# Substitutions in an antibody Fv against a DUF3368 protein

The starting design was an antibody Fv that sat across a mostly helical surface of a bacterial DUF3368 domain-containing protein. Every complex described here was modelled, and every outcome was predicted from those models rather than measured.

Target sequence: MTDKGIVVNTSPWIALSICGQIPLLEKLYTDVCVPLHVKEEIMAGGRKSFGVYELETCEWVRIEKVHDIEKIKLLYELEQGEAEVIILAKEKGIQHVLIDEKIARLQAKVLGLKVIGTLGVLLMAKKKGLLNSIKPAIAKILGNGIWIRDEIVVGILQDAGEE

Starting design: VH: EVKLVESGGGLGQPGGSLRLSCATSGFDLGDHVMNWARQPPGKALEWLGFILQNTKVRTTEYSASVKGRFTISRDNSQGILYLQMNTLRAEDSATYYCARLFNPDDDYWGQGTSVTVSS VL: DVLMTQTPLSLPVSLGDQASISCRFSQSSLDFNIANFMEWYLQKSGQSPKLLIYKASIRFSGVPDRFSGSGSGTDFTLKISRVEAEDLGVYYCFQSYGESFTFGGGTKLEIK

Backbone model:
Amino acid sequence: MTDKGIVVNTSPWIALSICGQIPLLEKLYTDVCVPLHVKEEIMAGGRKSFGVYELETCEWVRIEKVHDIEKIKLLYELEQGEAEVIILAKEKGIQHVLIDEKIARLQAKVLGLKVIGTLGVLLMAKKKGLLNSIKPAIAKILGNGIWIRDEIVVGILQDAGEE
Amino acid sequence: EVKLVESGGGLGQPGGSLRLSCATSGFDLGDHVMNWARQPPGKALEWLGFILQNTKVRTTEYSASVKGRFTISRDNSQGILYLQMNTLRAEDSATYYCARLFNPDDDYWGQGTSVTVSS
Amino acid sequence: DVLMTQTPLSLPVSLGDQASISCRFSQSSLDFNIANFMEWYLQKSGQSPKLLIYKASIRFSGVPDRFSGSGSGTDFTLKISRVEAEDLGVYYCFQSYGESFTFGGGTKLEIK
């Protein structure tokens, strides 16, 4: 399992916290990394915000600093957290990134990274028998005001057999 | 101002059916996850199920106590949420609530409608 | 499904007393924050439930500061520092963690 690493962005971390599914990351991946800037974005919400407790208490999450600042600047269309996810993955030889934002996902793919989104993590977890249903998680994410395009929700539920 | 008003309760017979309505106002029904809950007389509240906010997909989930017997649906253009109750049982006697749940900016309850199931 | 045990079922008080209500989960885990999914409701006679506390400890808008919530892991507590007449009714904890959502059994706060 040493080749099953993932670098995680802010918004998927928060969404997984909203539905209580942060622990799935440890069950699906042996190396879970969060860039230092992404940690700072999550922590800026304060002690009671989603994602903060898990980031402070999960011993299996590595917080890593990106060293190649010049490559981050070349990704000028991305927010800093997204750029750090991509560059950290390249620096560490990690093939997977957890990113929900459309442009960041496309740029990660162009750079040869394998991209998964929040709903993809839920789907993979169900297919591996870690969840019986993904609908309650989706309901909590949507109910907390996170917008997801209808066709993505439909497609994921179809793939999960929960339409 | 957000309002939720249930109706359609009354007397039902075991094995029969009832349909409850929840008239919504002050928000676009299709943009929200909606829930039903109930409370038997003198007993605790029980969550029954939800319907997702996707206007093209009417995805629902149910508690084990009502799955296969109850169906949640909605008419987004009229702003009405429904609970179709089939194969009624005596234990379905309760006050029924529609609700928006999960966070404080989205936590609203109706006033409830009463259902009594007797032979 | 996560089983919640709410105690006591009945809590007789005098006005001005401190009251304490407990809600406990059947499972123990330190790897995730159940507190984010814990809410407390008050249901007065003839009324629908009203949200008091969300995320275990944050008061809903308009809730007096005599209400406080605390807890972590599997044990959660609602306290009322000085009970007033309008506080009487049935209190419920509620959890939205996991694949199904559950209310506690309720605690009736009533005058001795």

Numbering runs sequentially along each chain, not by an antibody scheme. The heavy chain covered target K135 to L142 and reached D150, V154 and L157 through CDR-H2. The light chain lay against the target around I18 to P23 and K48 to Y53, with CDR-L3 extending to target N132 and K140.

## Design 1: heavy F to Y at position 50, light F to N at position 32

Heavy Y50 with light N32 ranked far lower than the start. Heavy F50 had rested against target K135, P136 and A139, and light F32 against target P23. The new complex could not be placed reliably, so contacts could not explain the loss or assign it to either substitution.

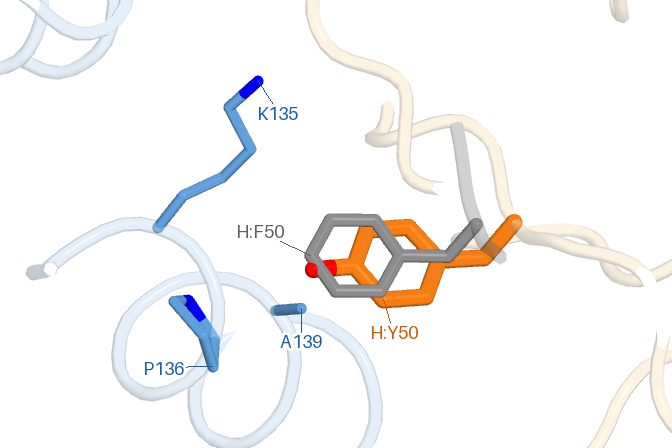
Heavy F to Y at position 50, with the old side chain gray, the new one orange, and target K135, P136 and A139 blue. Only one of the repeated predictions is pictured each time, with dashes for its possible hydrogen bonds; the description keeps to bonds found in a majority of the models.

## Design 2: heavy V to H at position 33, light K to W at position 55

Predicted affinity fell sharply with heavy H33 and light W55. Heavy H33 kept the valine's contacts with target A139 and L142 and added a hydrogen bond to the A139 backbone. Light W55 still met target F50 but lost the lysine's hydrogen bond to the target K48 backbone. Packing also disappeared between heavy F50 and target K135, and between light I58 and target K48. Either bulky ring may have disturbed the fit.

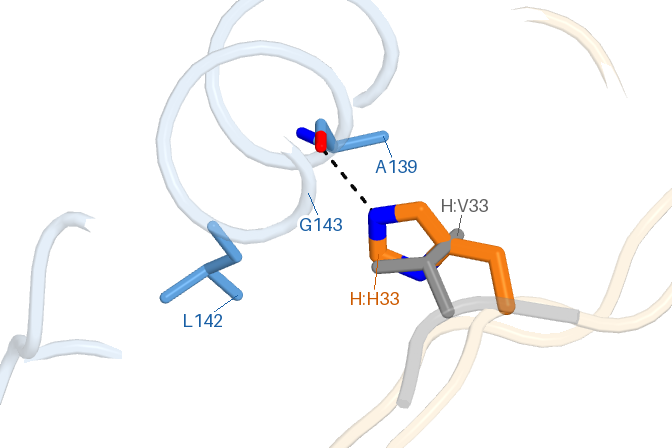
Heavy V to H at position 33, beside target A139, L142 and G143.

## Design 3: heavy V to I at position 33

Isoleucine alone at heavy position 33 ranked lower than the start. It touched target A139 and L142 just as valine had, so the contacts offered no clear explanation. There may have been little room for a larger side chain, which would also fit the histidine result.

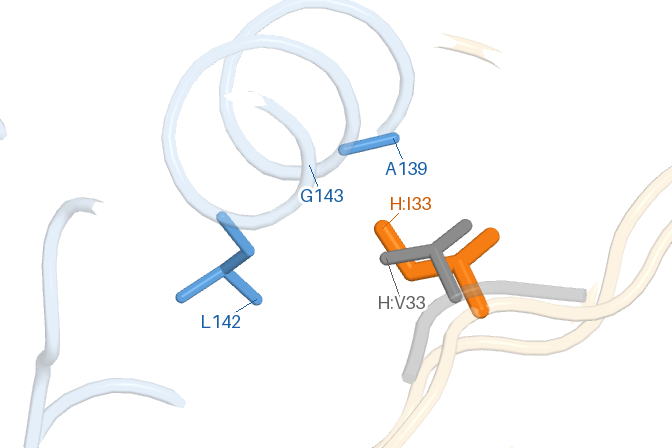
Heavy V to I at position 33, beside target A139, L142 and G143.

## Design 4: light K to E at position 55

With glutamate at light position 55, predicted affinity fell. An acid might seem suited to nearby target K48, but the original lysine had bonded to that residue's backbone and lain against target F50. The shorter glutamate only grazed this loop, and losing those contacts probably accounted for the drop.

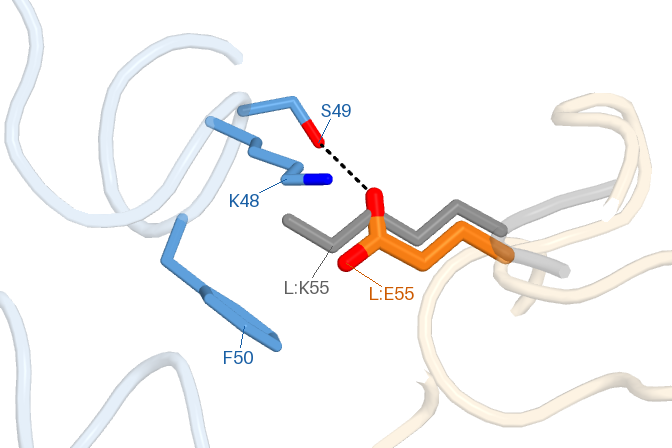
Light K to E at position 55, with target K48, S49 and F50.

## Design 5: heavy F to W at position 50, light N to I at position 36

Combining heavy W50 and light I36 ranked far lower, leaving the start as the best design so far. Light N36 had contacted target F50, but no trustworthy pose showed what replaced that contact. As in design 1, a larger heavy residue 50 may have crowded the target helix at P136 and A139, though neither design isolated that change.

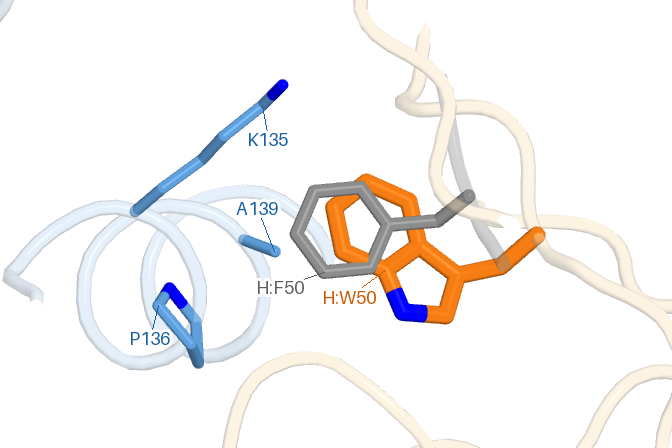
Heavy F to W at position 50, with target K135, P136 and A139.

## Design 6: heavy Q to R at position 53, heavy V to L at position 57

Predicted affinity rose with heavy R53 and L57. Arginine preserved the glutamine's contact with target L142, and added a hydrogen bond to the target I148 backbone and a salt bridge with target D150. Heavy N54 meanwhile loosened its hold on D150. Where valine had met only target V154, leucine also reached L157, Q158 and E163.

Charge pairing and broader nonpolar packing could each have helped, but their shares were not separated. Both substitutions were carried forward.

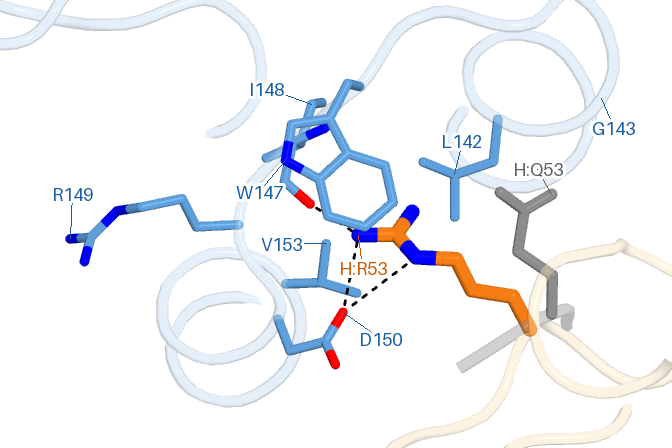
Heavy Q to R at position 53, among target residues including L142, I148 and D150.

## Design 7: light D to N at position 31

Light N31 ranked about level with design 6 and was not kept. The aspartate had only brushed target P23, and the asparagine brushed target P23 and E26. The charge seemed to matter little in this design.

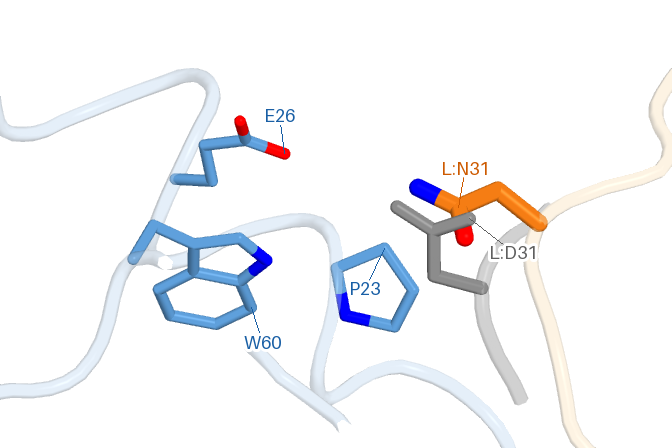
Light D to N at position 31, near target P23, E26 and W60.

## Design 8: light F to H at position 37

Histidine at light position 37 ranked higher than design 6. Phenylalanine had lain against target I18, C19 and G20. Histidine stayed against I18 and formed hydrogen bonds to target K140 and the target S17 backbone, while heavy L52 gained contact with target I138. A smaller ring bearing nitrogens probably suited these polar groups better. This became the best design so far.

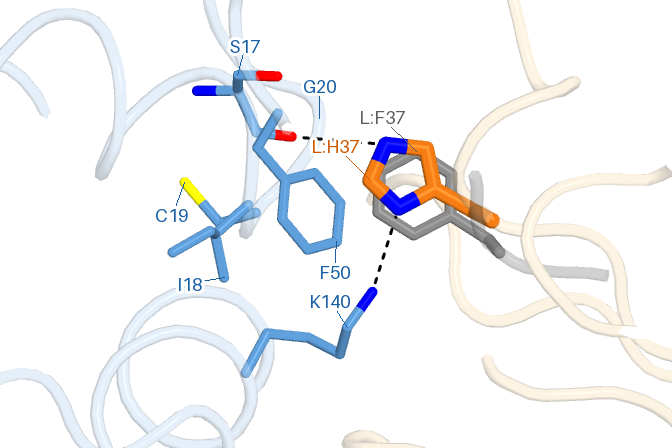
Light F to H at position 37, among target residues including S17, I18 and K140.

## Design 9: light F to S at position 32

Serine at light position 32 left predicted affinity essentially unchanged from design 8. By then the phenylalanine had no consistent target contact, and serine merely skimmed target G20, P23 and E54. The ring appeared dispensable, but the substitution was not adopted.

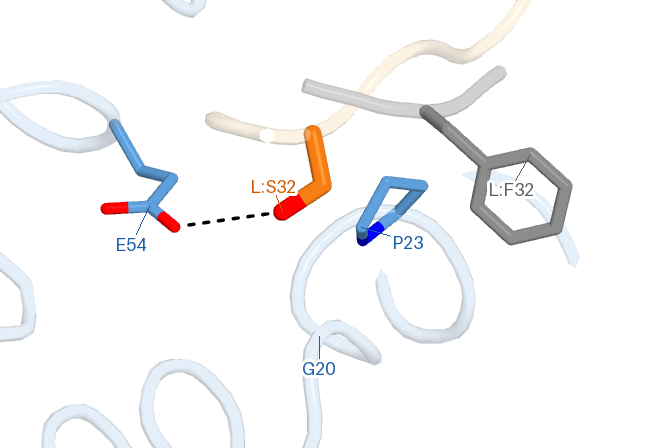
Light F to S at position 32, with the old binder laid onto the new pose near target G20, P23 and E54.

## Design 10: heavy L to P at position 101

Heavy P101 ranked lower than the best design so far. Proline pressed against target G143, which leucine had scarcely reached, and heavy N103 bonded to the G143 backbone. However, heavy F102 came off target A139, and light E99 lost its bond to the target S133 backbone. The rigid proline may have bent CDR-H3 unfavorably.

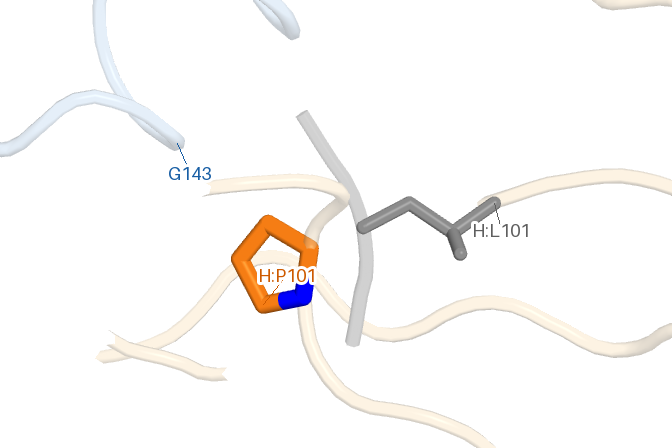
Heavy L to P at position 101, next to target G143.

## Design 11: heavy D to F at position 106, light I to D at position 58

Heavy F106 with light D58 lowered predicted affinity relative to design 8. Light D58 replaced the isoleucine's packing against target K48 with a salt bridge. Heavy D106 had grazed target G143, and phenylalanine found no stable target partner.

Heavy N103 gained a backbone hydrogen bond with target G143, and heavy D105 a salt bridge with target K140. Yet heavy V33, L52 and F102 lost contact with target L142, I138 and A139, respectively. The new polar links apparently did not repay the lost packing.

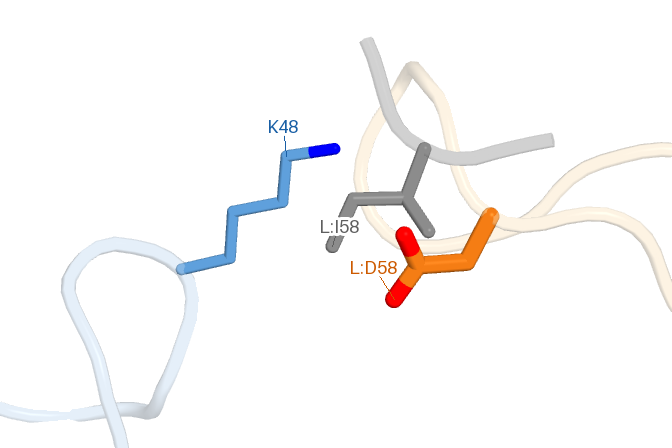
Light I to D at position 58, next to target K48.

## Design 12: heavy T to V at position 55, heavy D to F at position 106

Heavy V55 with F106 ranked far below design 8. Threonine had touched target D150 and V154, whereas valine met only D150, with no hydroxyl to offer that acid. Heavy K56 also came off target V154. As in design 11, heavy V33 and L52 lost packing, which cast suspicion on the shared F106, although it was never tried alone.

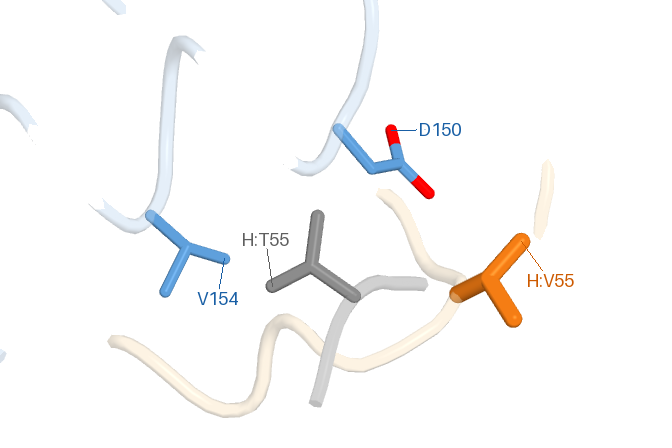
Heavy T to V at position 55, with target D150 and V154.

## Design 13: heavy N to G at position 54

Predicted affinity held about steady with heavy G54, which was not retained. Both residues made only glancing contact with target D150. Heavy T55 and K56 lost packing, while heavy L52 and L57 gained some and the T55 backbone bonded to target D150. These shifts may have cancelled out.

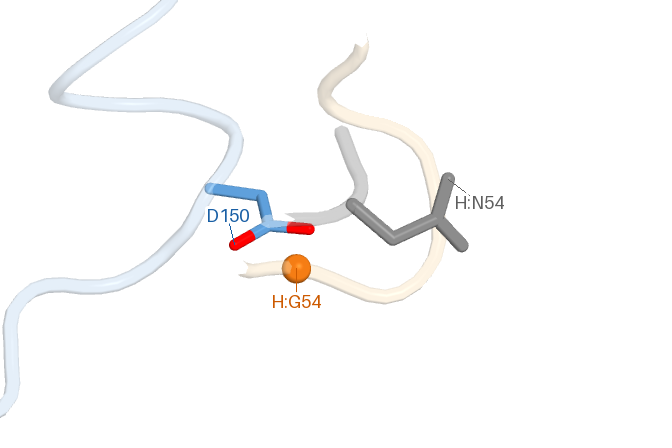
Heavy N to G at position 54, near target D150.

## Design 14: light Y to H at position 97

Light H97 ranked about the same as the best design so far and was set aside. Both rings rested on target G20. Histidine added a hydrogen bond to its backbone without evident benefit, perhaps because that bond only replaced one to water.

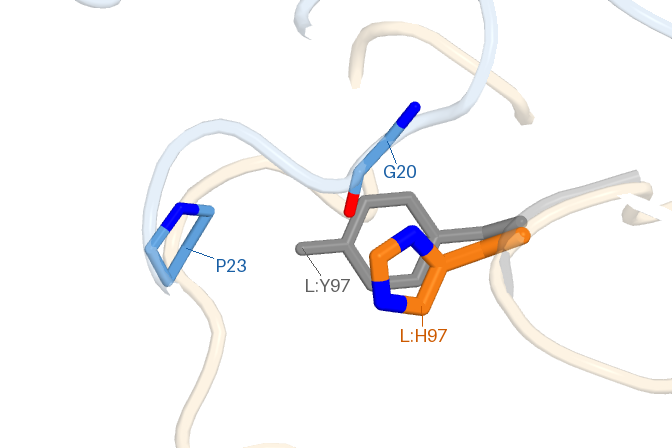
Light Y to H at position 97, with target G20 and P23.

## The final design and what the predictions favored

Design 8 was the best overall, ranking far higher than the start, with a confidently modelled interface. It carried heavy Q to R at position 53, heavy V to L at position 57 and light F to H at position 37.

Final sequence: VH: EVKLVESGGGLGQPGGSLRLSCATSGFDLGDHVMNWARQPPGKALEWLGFILRNTKLRTTEYSASVKGRFTISRDNSQGILYLQMNTLRAEDSATYYCARLFNPDDDYWGQGTSVTVSS VL: DVLMTQTPLSLPVSLGDQASISCRFSQSSLDFNIANHMEWYLQKSGQSPKLLIYKASIRFSGVPDRFSGSGSGTDFTLKISRVEAEDLGVYYCFQSYGESFTFGGGTKLEIK

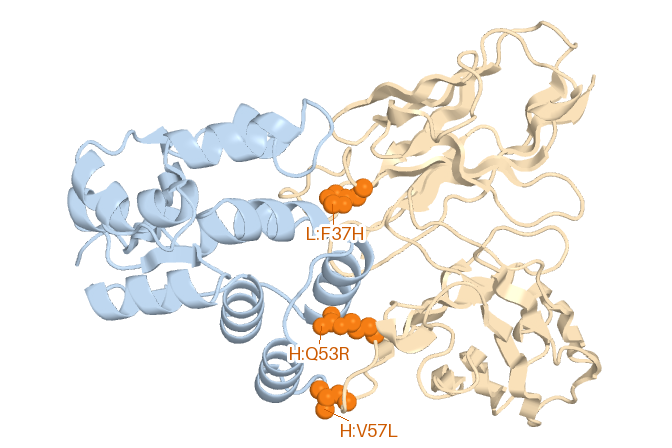
The whole final complex, with the target pale blue, the binder pale orange and the side chains that differ from the start as orange spheres.

The predictions favored nonpolar packing by heavy V33, F50, L52 and F102 around target A139. Beside it, they favored the combination of a long positive side chain at heavy 53, facing target D150, and leucine at heavy 57, along target V154 to Q158. In the light chain they preferred a hydrogen-bonding ring at 37, between target S17 and K140, and lysine at 55 against the target K48 loop.

Light 31, 32 and 97 and heavy 54 tolerated the single substitutions tried. The predictions argued against enlarging heavy 33, an acid at light 55 and proline at heavy 101. On the weaker evidence of paired substitutions, they also argued against larger rings at heavy 50 and phenylalanine at heavy 106.